Client: The target is a DUF2642 domain-containing protein from Sporosarcina.

Target sequence: MINVKGGNKMSGKQTEVGLVSIVDSYLYQRLHGFRGKWVVINTTKNPLQGLLHSVSPDHVVIEVSDTPFYVRIQEIVWITEA

Starting binder: SERRRLRREKARLLLEARRRGDWSEVAEFLRRNPEMAPELPINIRYINEIPPEVMRLIVEYIRRKLAQQ

Computed backbone of the complex, before any changes:
Amino acid sequence: MINVKGGNKMSGKQTEVGLVSIVDSYLYQRLHGFRGKWVVINTTKNPLQGLLHSVSPDHVVIEVSDTPFYVRIQEIVWITEA
Amino acid sequence: SERRRLRREKARLLLEARRRGDWSEVAEFLRRNPEMAPELPINIRYINEIPPEVMRLIVEYIRRKLAQQ
């Protein structure tokens, strides 16, 4: 009793990459509206609160007590102005 | 102003929800203030960290605004 190997691995990988790109692009675009503002960024490890200094496609820089922290966009859970 | 007050309240409720694991006040806040949903971008990769009701409120608002384009 042997199951036929099903599924298109290429299709599954394409779908996952496409969904990640859409999510990253949307979040990246929204992050520009927060540049220069005091924010709370919840990351996968801990929240950070400070001045959103810059926004790049792969990361942001948040200044917490004048110390820059580089946060990858994939590690941002949510952001809000504070 | 009223908008600034709402932003501060939202940030406070979000930090409390993260700390306590109880999002009911965030959901109530967003139901009463749906326009504040767009001021909270959320990374869908972590949808399990955010209650489905809160995510639904945010996603539905964004979908409606995009459909109006």
């Amino acid at each position: 009793m042997i199951n036929v190997k099903g599924g298109n691995k290429m299709s599954g990988k394409q779908t996952e990459v496409g969904l990640v790109s859409i999510v990253d692009s949307y979040l990246y675009q929204r992050l520009h509206g927060f540049r220069g503002k005091w924010v709370v960024i919840n990351t996968t490890k801990n929240p950070l609160q400070g001045l959103l200094h810059s926004v790049s496609p792969d990361h942001v820089v948040i200044e917490v007590s004048d110390t820059p922290f580089y946060v990858r966009i994939q590690e941002i859970v949510w952001i809000t102005e504070a | 102003s009223e908008r600034r007050r709402l932003r501060r309240e939202k940030a406070r409720l979000l930090l409390e929800a993260r700390r306590r694991g109880d999002w009911s006040e965030v959901a109530e806040f967003l139901r009463r203030n749906p326009e504040m949903a767009p001021e909270l971008p959320i990374n869908i990769r972590y949808i399990n960290e955010i209650p489905p009701e809160v995510m639904r409120l945010i996603v539905e608002y964004i979908r409606r605004k995009l459909a109006q384009q």

Consultant: Every structure and binding effect here is predicted by computer rather than measured.

Client: The binder's Ile44 rests against the target's Val23. Is Ile44Pro likely to hurt the interaction?

Consultant: No, it is predicted to help, and becomes the baseline. Pro44 meets the target's Tyr26, and its rigid ring may steady the binder's loop.

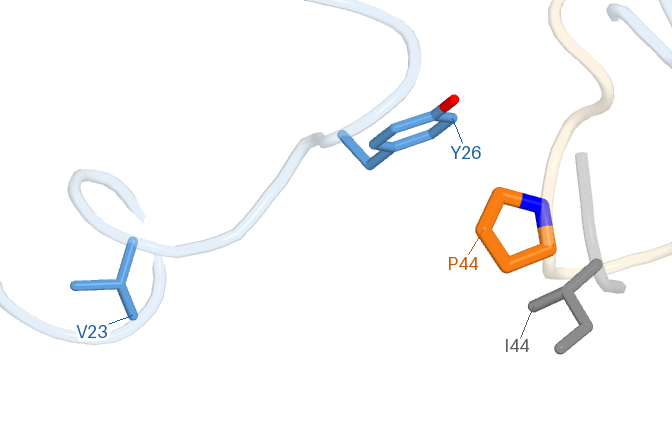
Ile44Pro, with the old side chain gray, the new one orange, and target Val23 and Tyr26 blue. Throughout, dashed lines are the polar contacts of just the one model drawn; the description keeps to bonds found in a majority of the models.

Client: Arg7, in the binder's first helix, forms a salt bridge with target Glu81. Does Arg7Tyr strengthen binding?

Consultant: No, predicted binding gets far weaker, with no reliable placement on the target. Losing the charge pair is a plausible cause.

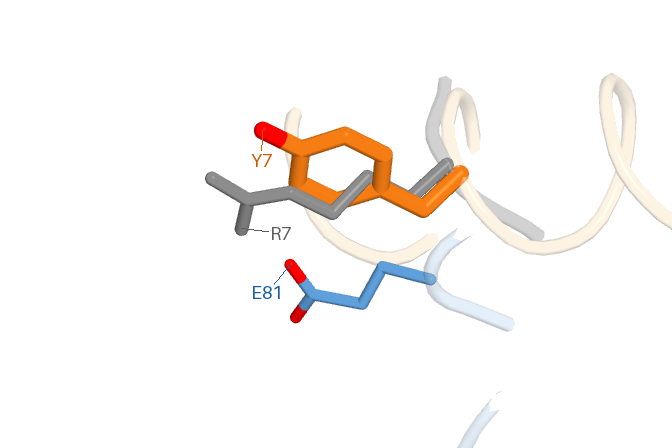
Arg7Tyr beside target Glu81.

Client: In that helix, Arg18 hydrogen-bonds to the target's Asn42 and Lys45 backbone, and touches its Asn46 and Pro47. Judge Arg18Lys: does binding drop?

Consultant: Yes, computed binding drops sharply, and the complex becomes uncertain. Positive charge alone seems insufficient; lysine may miss arginine's hydrogen-bond geometry.

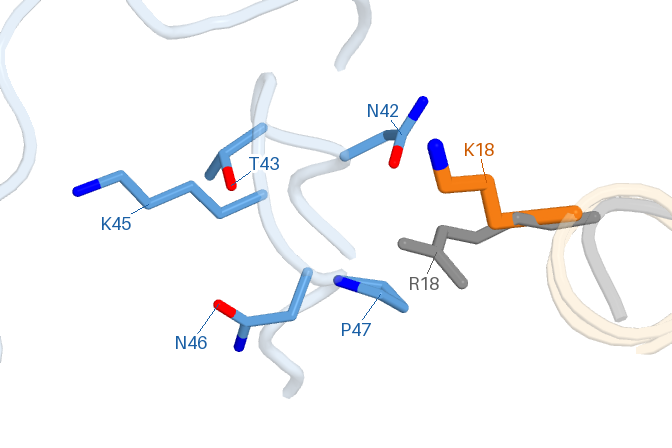
Arg18Lys with target Asn42, Lys45 and Pro47.

Client: The binder's helical Leu14 touches target Trp78 and Thr80. On the binder's strand, Leu40 also meets Trp78, while Pro41 contacts target Arg30, Phe34 and Ile79. Would Leu14Val + Leu40Tyr + Pro41Leu hurt?

Consultant: Yes, it is expected to hurt badly. No convincing complex emerges. Hydrophobic packing may be disrupted, but no single swap can be blamed.

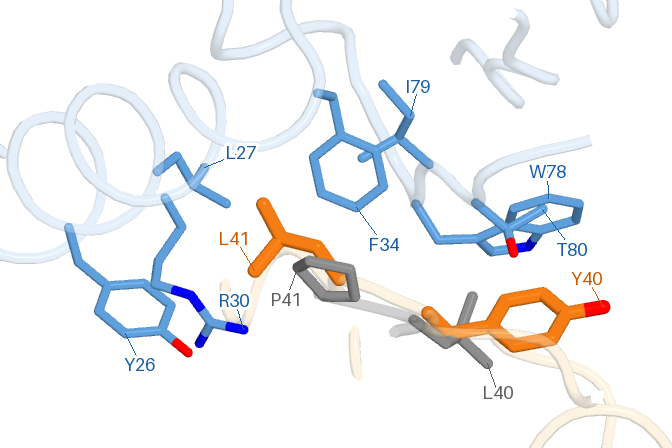
Pro41Leu and Leu40Tyr near target Phe34, Trp78 and Ile79.

Client: Binder Arg7 pairs with target Glu81, and nearby Lys10 hydrogen-bonds to target Thr80. The binder's loop residue Asn43 bonds to the target backbone at Ile73, Ile76 and Val77. Does Arg7Ile + Lys10Phe + Asn43Phe strengthen binding?

Consultant: No, modelled binding is much weaker, without a dependable docking position. These polar side chains probably matter, though their effects are inseparable here.

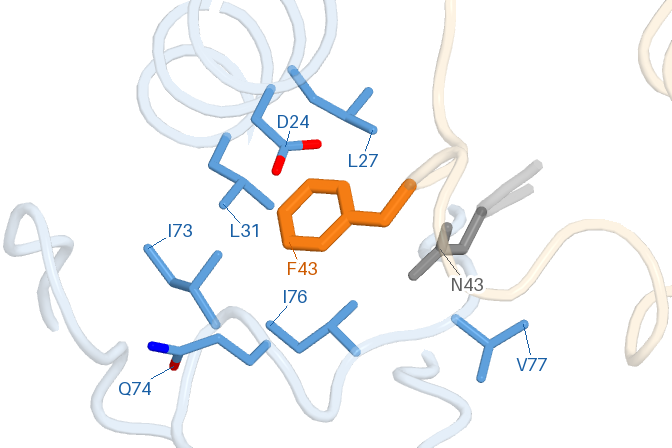
Asn43Phe among target Leu27, Ile73, Ile76 and Val77.

Client: Judge Arg7Gln, at the binder's salt bridge to target Glu81: does binding drop?

Consultant: Yes, steeply in the prediction, leaving the binding mode unresolved. Glutamine is polar but neutral, suggesting that the charge matters.

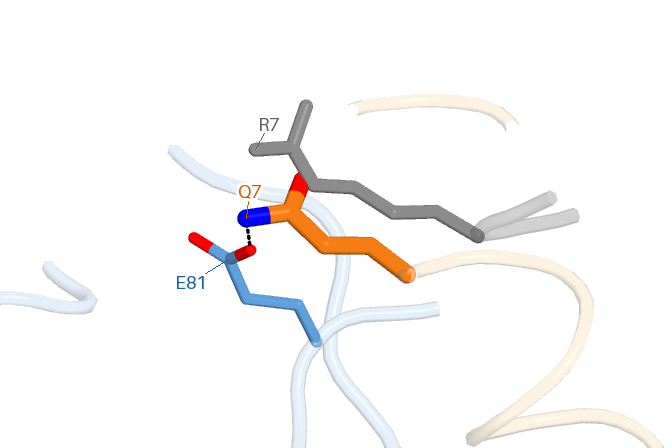
Arg7Gln beside target Glu81.

Client: The binder's loop residue Tyr46 lies against target Thr44, Gln74, Ile76 and Val77, hydrogen-bonding to Gln74's backbone. Is Tyr46Val likely to hurt?

Consultant: Yes, the predicted loss is large, with no trustworthy arrangement. Valine is probably too short to cover that patch, and lacks a hydroxyl.

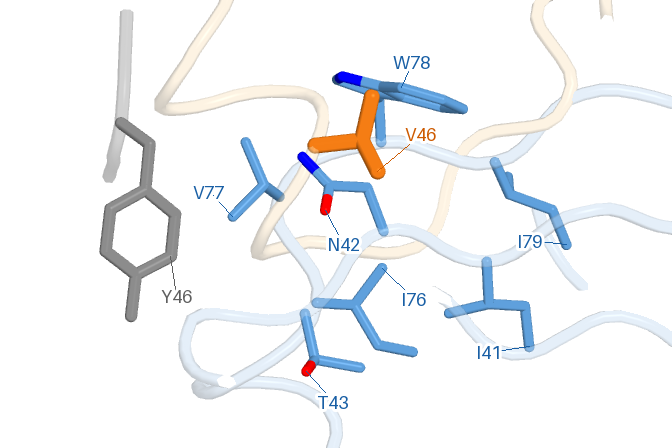
Tyr46Val laid onto the earlier design's pose, with target Ile76, Val77 and Trp78.

Client: Binder Arg18 bonds to target Asn42, and binder Pro41 contacts target Arg30, Phe34 and Ile79. Glu39, in the binder's third helix, bonds through its backbone to target Thr80. Does Arg18Asn + Glu39Asn + Pro41Ile strengthen binding?

Consultant: Yes, predicted binding strengthens greatly, making this variant the baseline. Asn18 keeps the bond to target Asn42, and Asn39 adds a backbone bond to target Glu81, though binder Pro38 loses its bond to target Arg30. Ile41 touches target Arg30 and Phe34 and keeps the backbone pairing with Ile79. Isoleucine may suit a strand better than proline, but no swap is isolated.

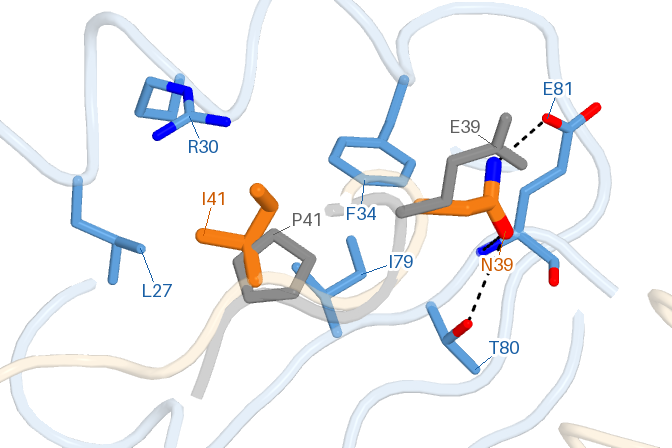
Pro41Ile and Glu39Asn with target Arg30, Phe34, Thr80 and Glu81.

Client: Binder Asn39 now makes backbone bonds to target Thr80 and Glu81. Judge the reversal, Asn39Glu: does binding drop?

Consultant: No, computed binding climbs, and this becomes the baseline. Glu39 loses the bond to target Glu81 and sits near its like charge, but binder Lys10 gains a bond to Glu81's backbone and packing against Thr80, which may compensate. The previous gain evidently came from Arg18Asn, Pro41Ile or both.

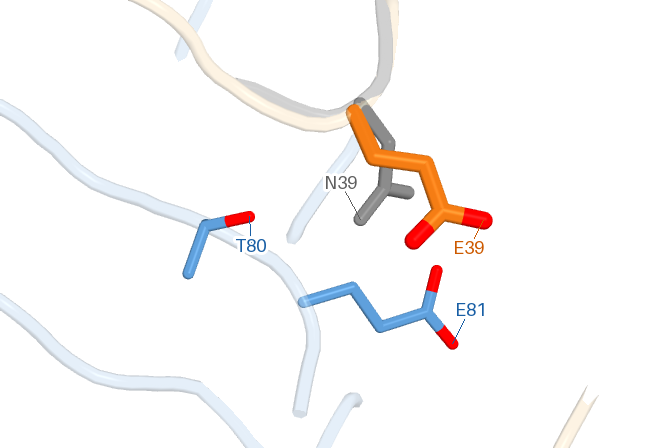
Asn39Glu beside target Thr80 and Glu81.

Client: Would Lys10Leu hurt, given that lysine's bonds to target Thr80 and Glu81?

Consultant: No, the predicted interaction stays about the same, and the baseline keeps lysine. Leucine only grazes target Thr80, and binder Arg7 leaves target Ala82, so these contacts appear dispensable.

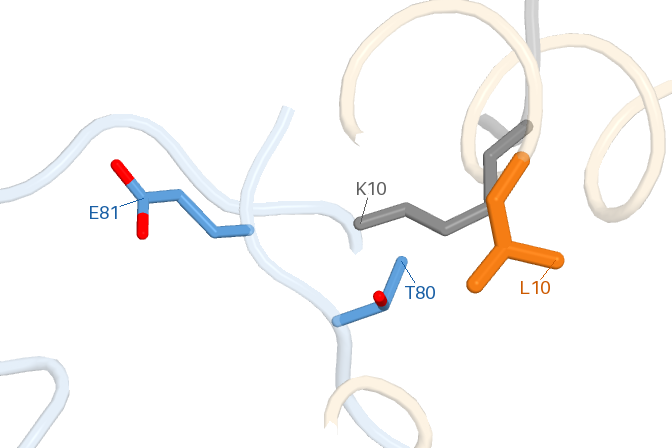
Lys10Leu beside target Thr80 and Glu81.

Client: Binder Asn43 touches target Leu27 and bonds to the target backbone at Ile76 and Val77. Does Asn43Tyr strengthen binding?

Consultant: No, modelled binding gets far weaker, despite new contacts elsewhere. Tyrosine touches target Leu27, Ile73 and Ile76 but loses the Ile76 bond, while binder Pro44 leaves target Tyr26. Bulk apparently cannot replace the small amide's fit.

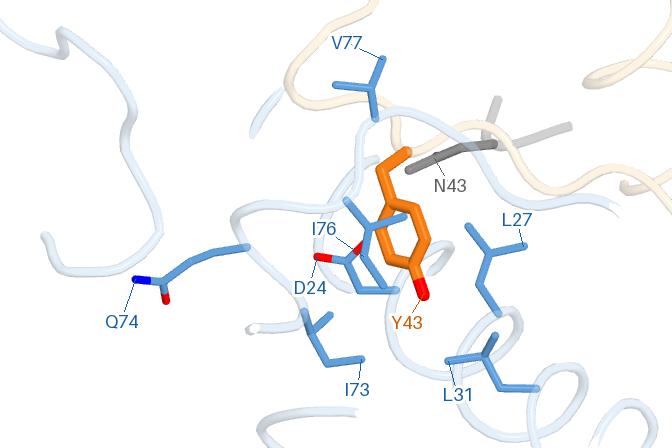
Asn43Tyr among target Leu27, Ile73 and Ile76.

Client: The binder's Asn18, Asn43 and Tyr46 hydrogen-bond to the target's Asn42, Ile76 and Gln74, respectively. Judge Asn18Leu + Asn43Tyr + Tyr46Phe: does binding drop?

Consultant: Yes, expected binding drops heavily, and the binder's position is uncertain. Asn43Tyr alone could account for that, so the other swaps remain unjudged.

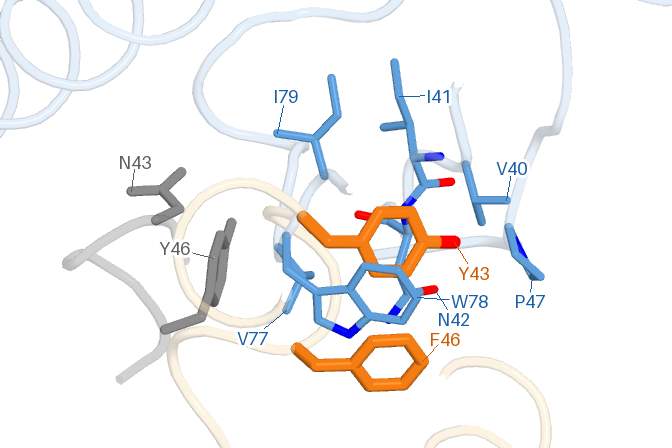
Asn43Tyr and Tyr46Phe laid onto the earlier design's pose, with target Asn42, Val77 and Trp78.

Client: Binder Glu39 bonds to target Thr80 and sits near the negative Glu81. Is Glu39Tyr likely to hurt?

Consultant: Yes, it is predicted to hurt greatly. Tyrosine keeps that bond and adds a backbone bond to target Glu81, so the contacts don't explain the loss.

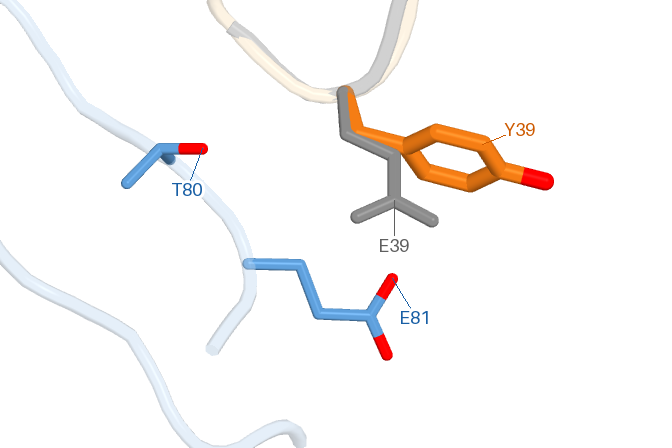
Glu39Tyr beside target Thr80 and Glu81.

Client: Binder Ile41 nestles against target Arg30, Phe34 and Ile79. Does Ile41Asn strengthen binding?

Consultant: No, computed binding is far weaker. Asparagine hydrogen-bonds to target Arg30 and retains the Phe34 contact and backbone pairing, but packing against Ile79 goes, as do some contacts elsewhere. This patch probably prefers a hydrophobic partner.

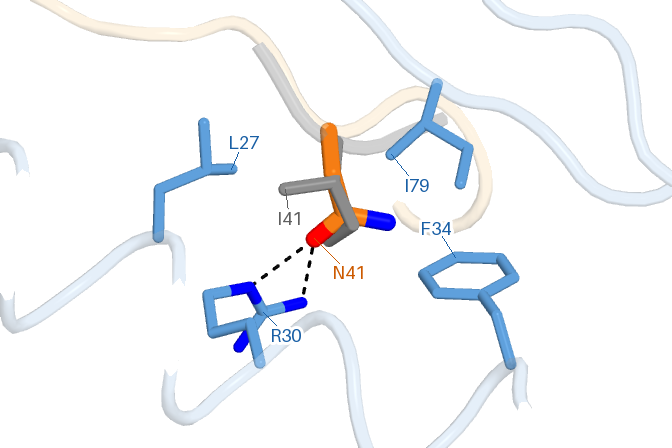
Ile41Asn among target Arg30, Phe34 and Ile79.

Client: Judge Glu39Ala, again at the binder's backbone bond to target Thr80: does binding drop?

Consultant: Yes, predicted binding drops, although that bond survives. Glutamate outperforms asparagine, tyrosine and alanine for reasons the contacts leave unclear.

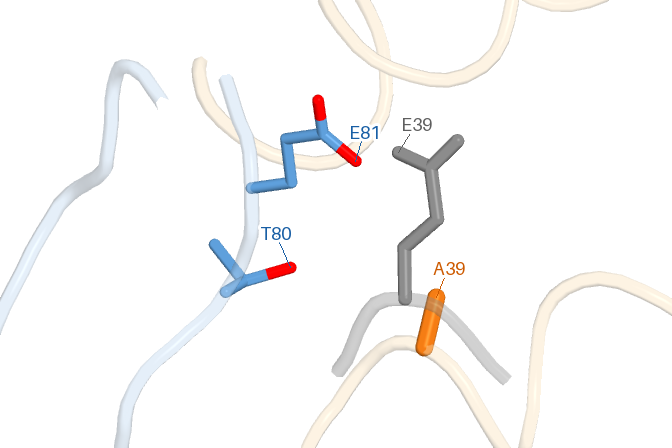
Glu39Ala beside target Thr80 and Glu81.

Client: Binder Arg7 now touches target Ala82 besides pairing with Glu81. Would Arg7Tyr hurt on this baseline?

Consultant: Yes, it is expected to hurt, though less than before. Tyrosine still touches target Glu81 but cannot form the salt bridge, again pointing to charge.

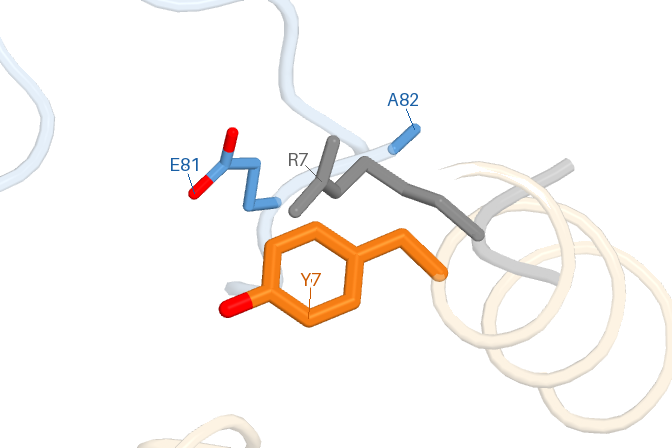
Arg7Tyr with target Glu81 and Ala82.

Client: Ala11, in the binder's first helix, touches target Ala82. Does Ala11Met strengthen binding?

Consultant: No, modelled binding weakens. Methionine reaches target Val40 instead, while binder Leu15 loses its contact there, suggesting crowding.

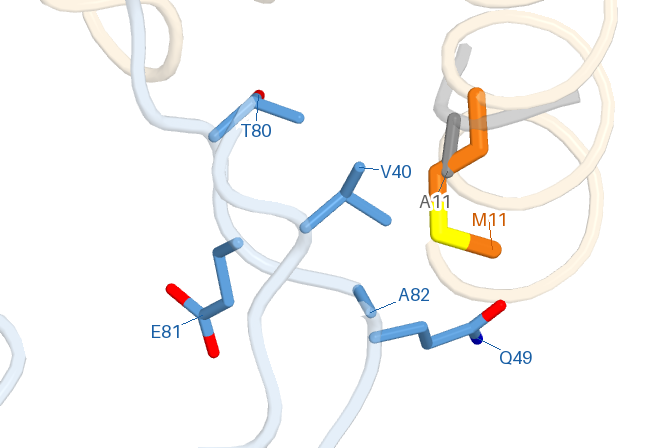
Ala11Met near target Val40 and Ala82.

Client: In the binder's loop, Asn43 bonds to target Ile76, Pro44 touches target Val23 and Tyr26, and Arg45 forms a salt bridge with target Asp24. Judge Asn43Phe + Pro44Tyr + Arg45Gly: does binding drop?

Consultant: Yes, predicted binding falls sharply. Phe43 adds contact with target Leu31 but loses the Ile76 bond, Tyr44 merely brushes target Leu19, and Gly45 makes no lasting contact. Lost polar pairing and a looser loop could both contribute.

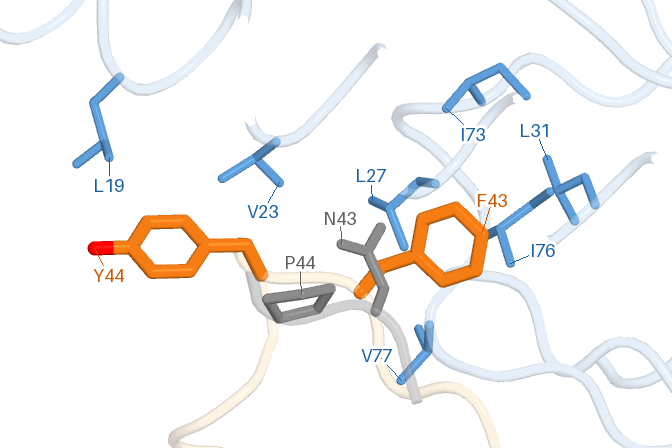
Asn43Phe and Pro44Tyr with target Leu19, Val23, Leu31 and Ile76.

Client: Trp23, in the binder's second helix, leans on target Trp78. Is Trp23Met likely to hurt?

Consultant: No, computed binding holds about steady, and the baseline stays. Methionine has no consistent target contact, so that aromatic packing seems to add little.

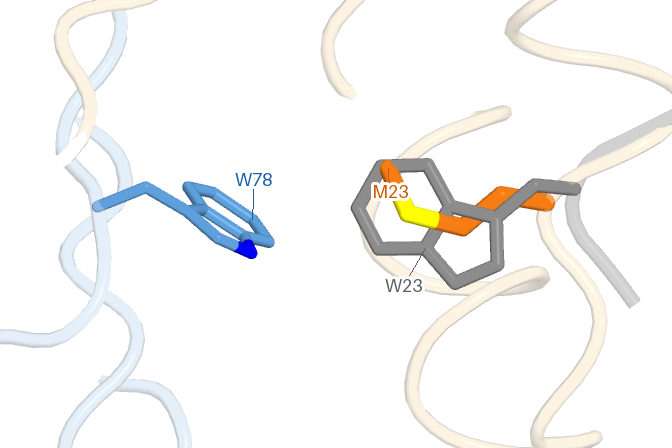
Trp23Met beside target Trp78.

Client: Which design is best overall?

Consultant: The one carrying Arg18Asn + Pro41Ile + Ile44Pro. It is predicted to bind far better than the start, with a confidently modelled interface.

Final binder: SERRRLRREKARLLLEANRRGDWSEVAEFLRRNPEMAPELIINPRYINEIPPEVMRLIVEYIRRKLAQQ

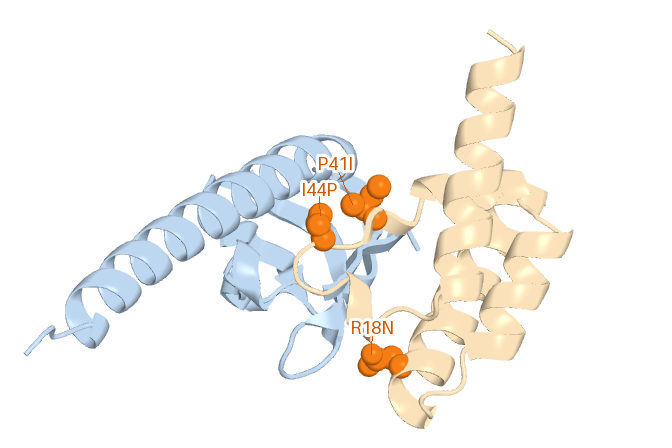
The final complex, with the target pale blue, the binder pale orange and side chains that differ from the start as orange spheres.

Client: What does this target want from a binder?

Consultant: The predictions favor backbone pairing with the target's Val77 and Ile79, supported in the binder by hydrophobic Ile41, the small amide of Asn43, rigid Pro44 and aromatic Tyr46. They also favor the binder's positive Arg7 opposite target Glu81, small Ala11, a hydrogen-bonding Asn18 facing target Asn42, and Glu39. Binder Leu14, Leu15 and Leu40 supply hydrophobic packing and Arg45 a salt bridge, though none is tested alone. Binder positions 10 and 23 look more tolerant.

On the binder, the predictions argue against aromatics at 43, a neutral residue at 7, bulk at 11, lysine at 18, tyrosine at 39, a polar side chain at 41 and a short one at 46.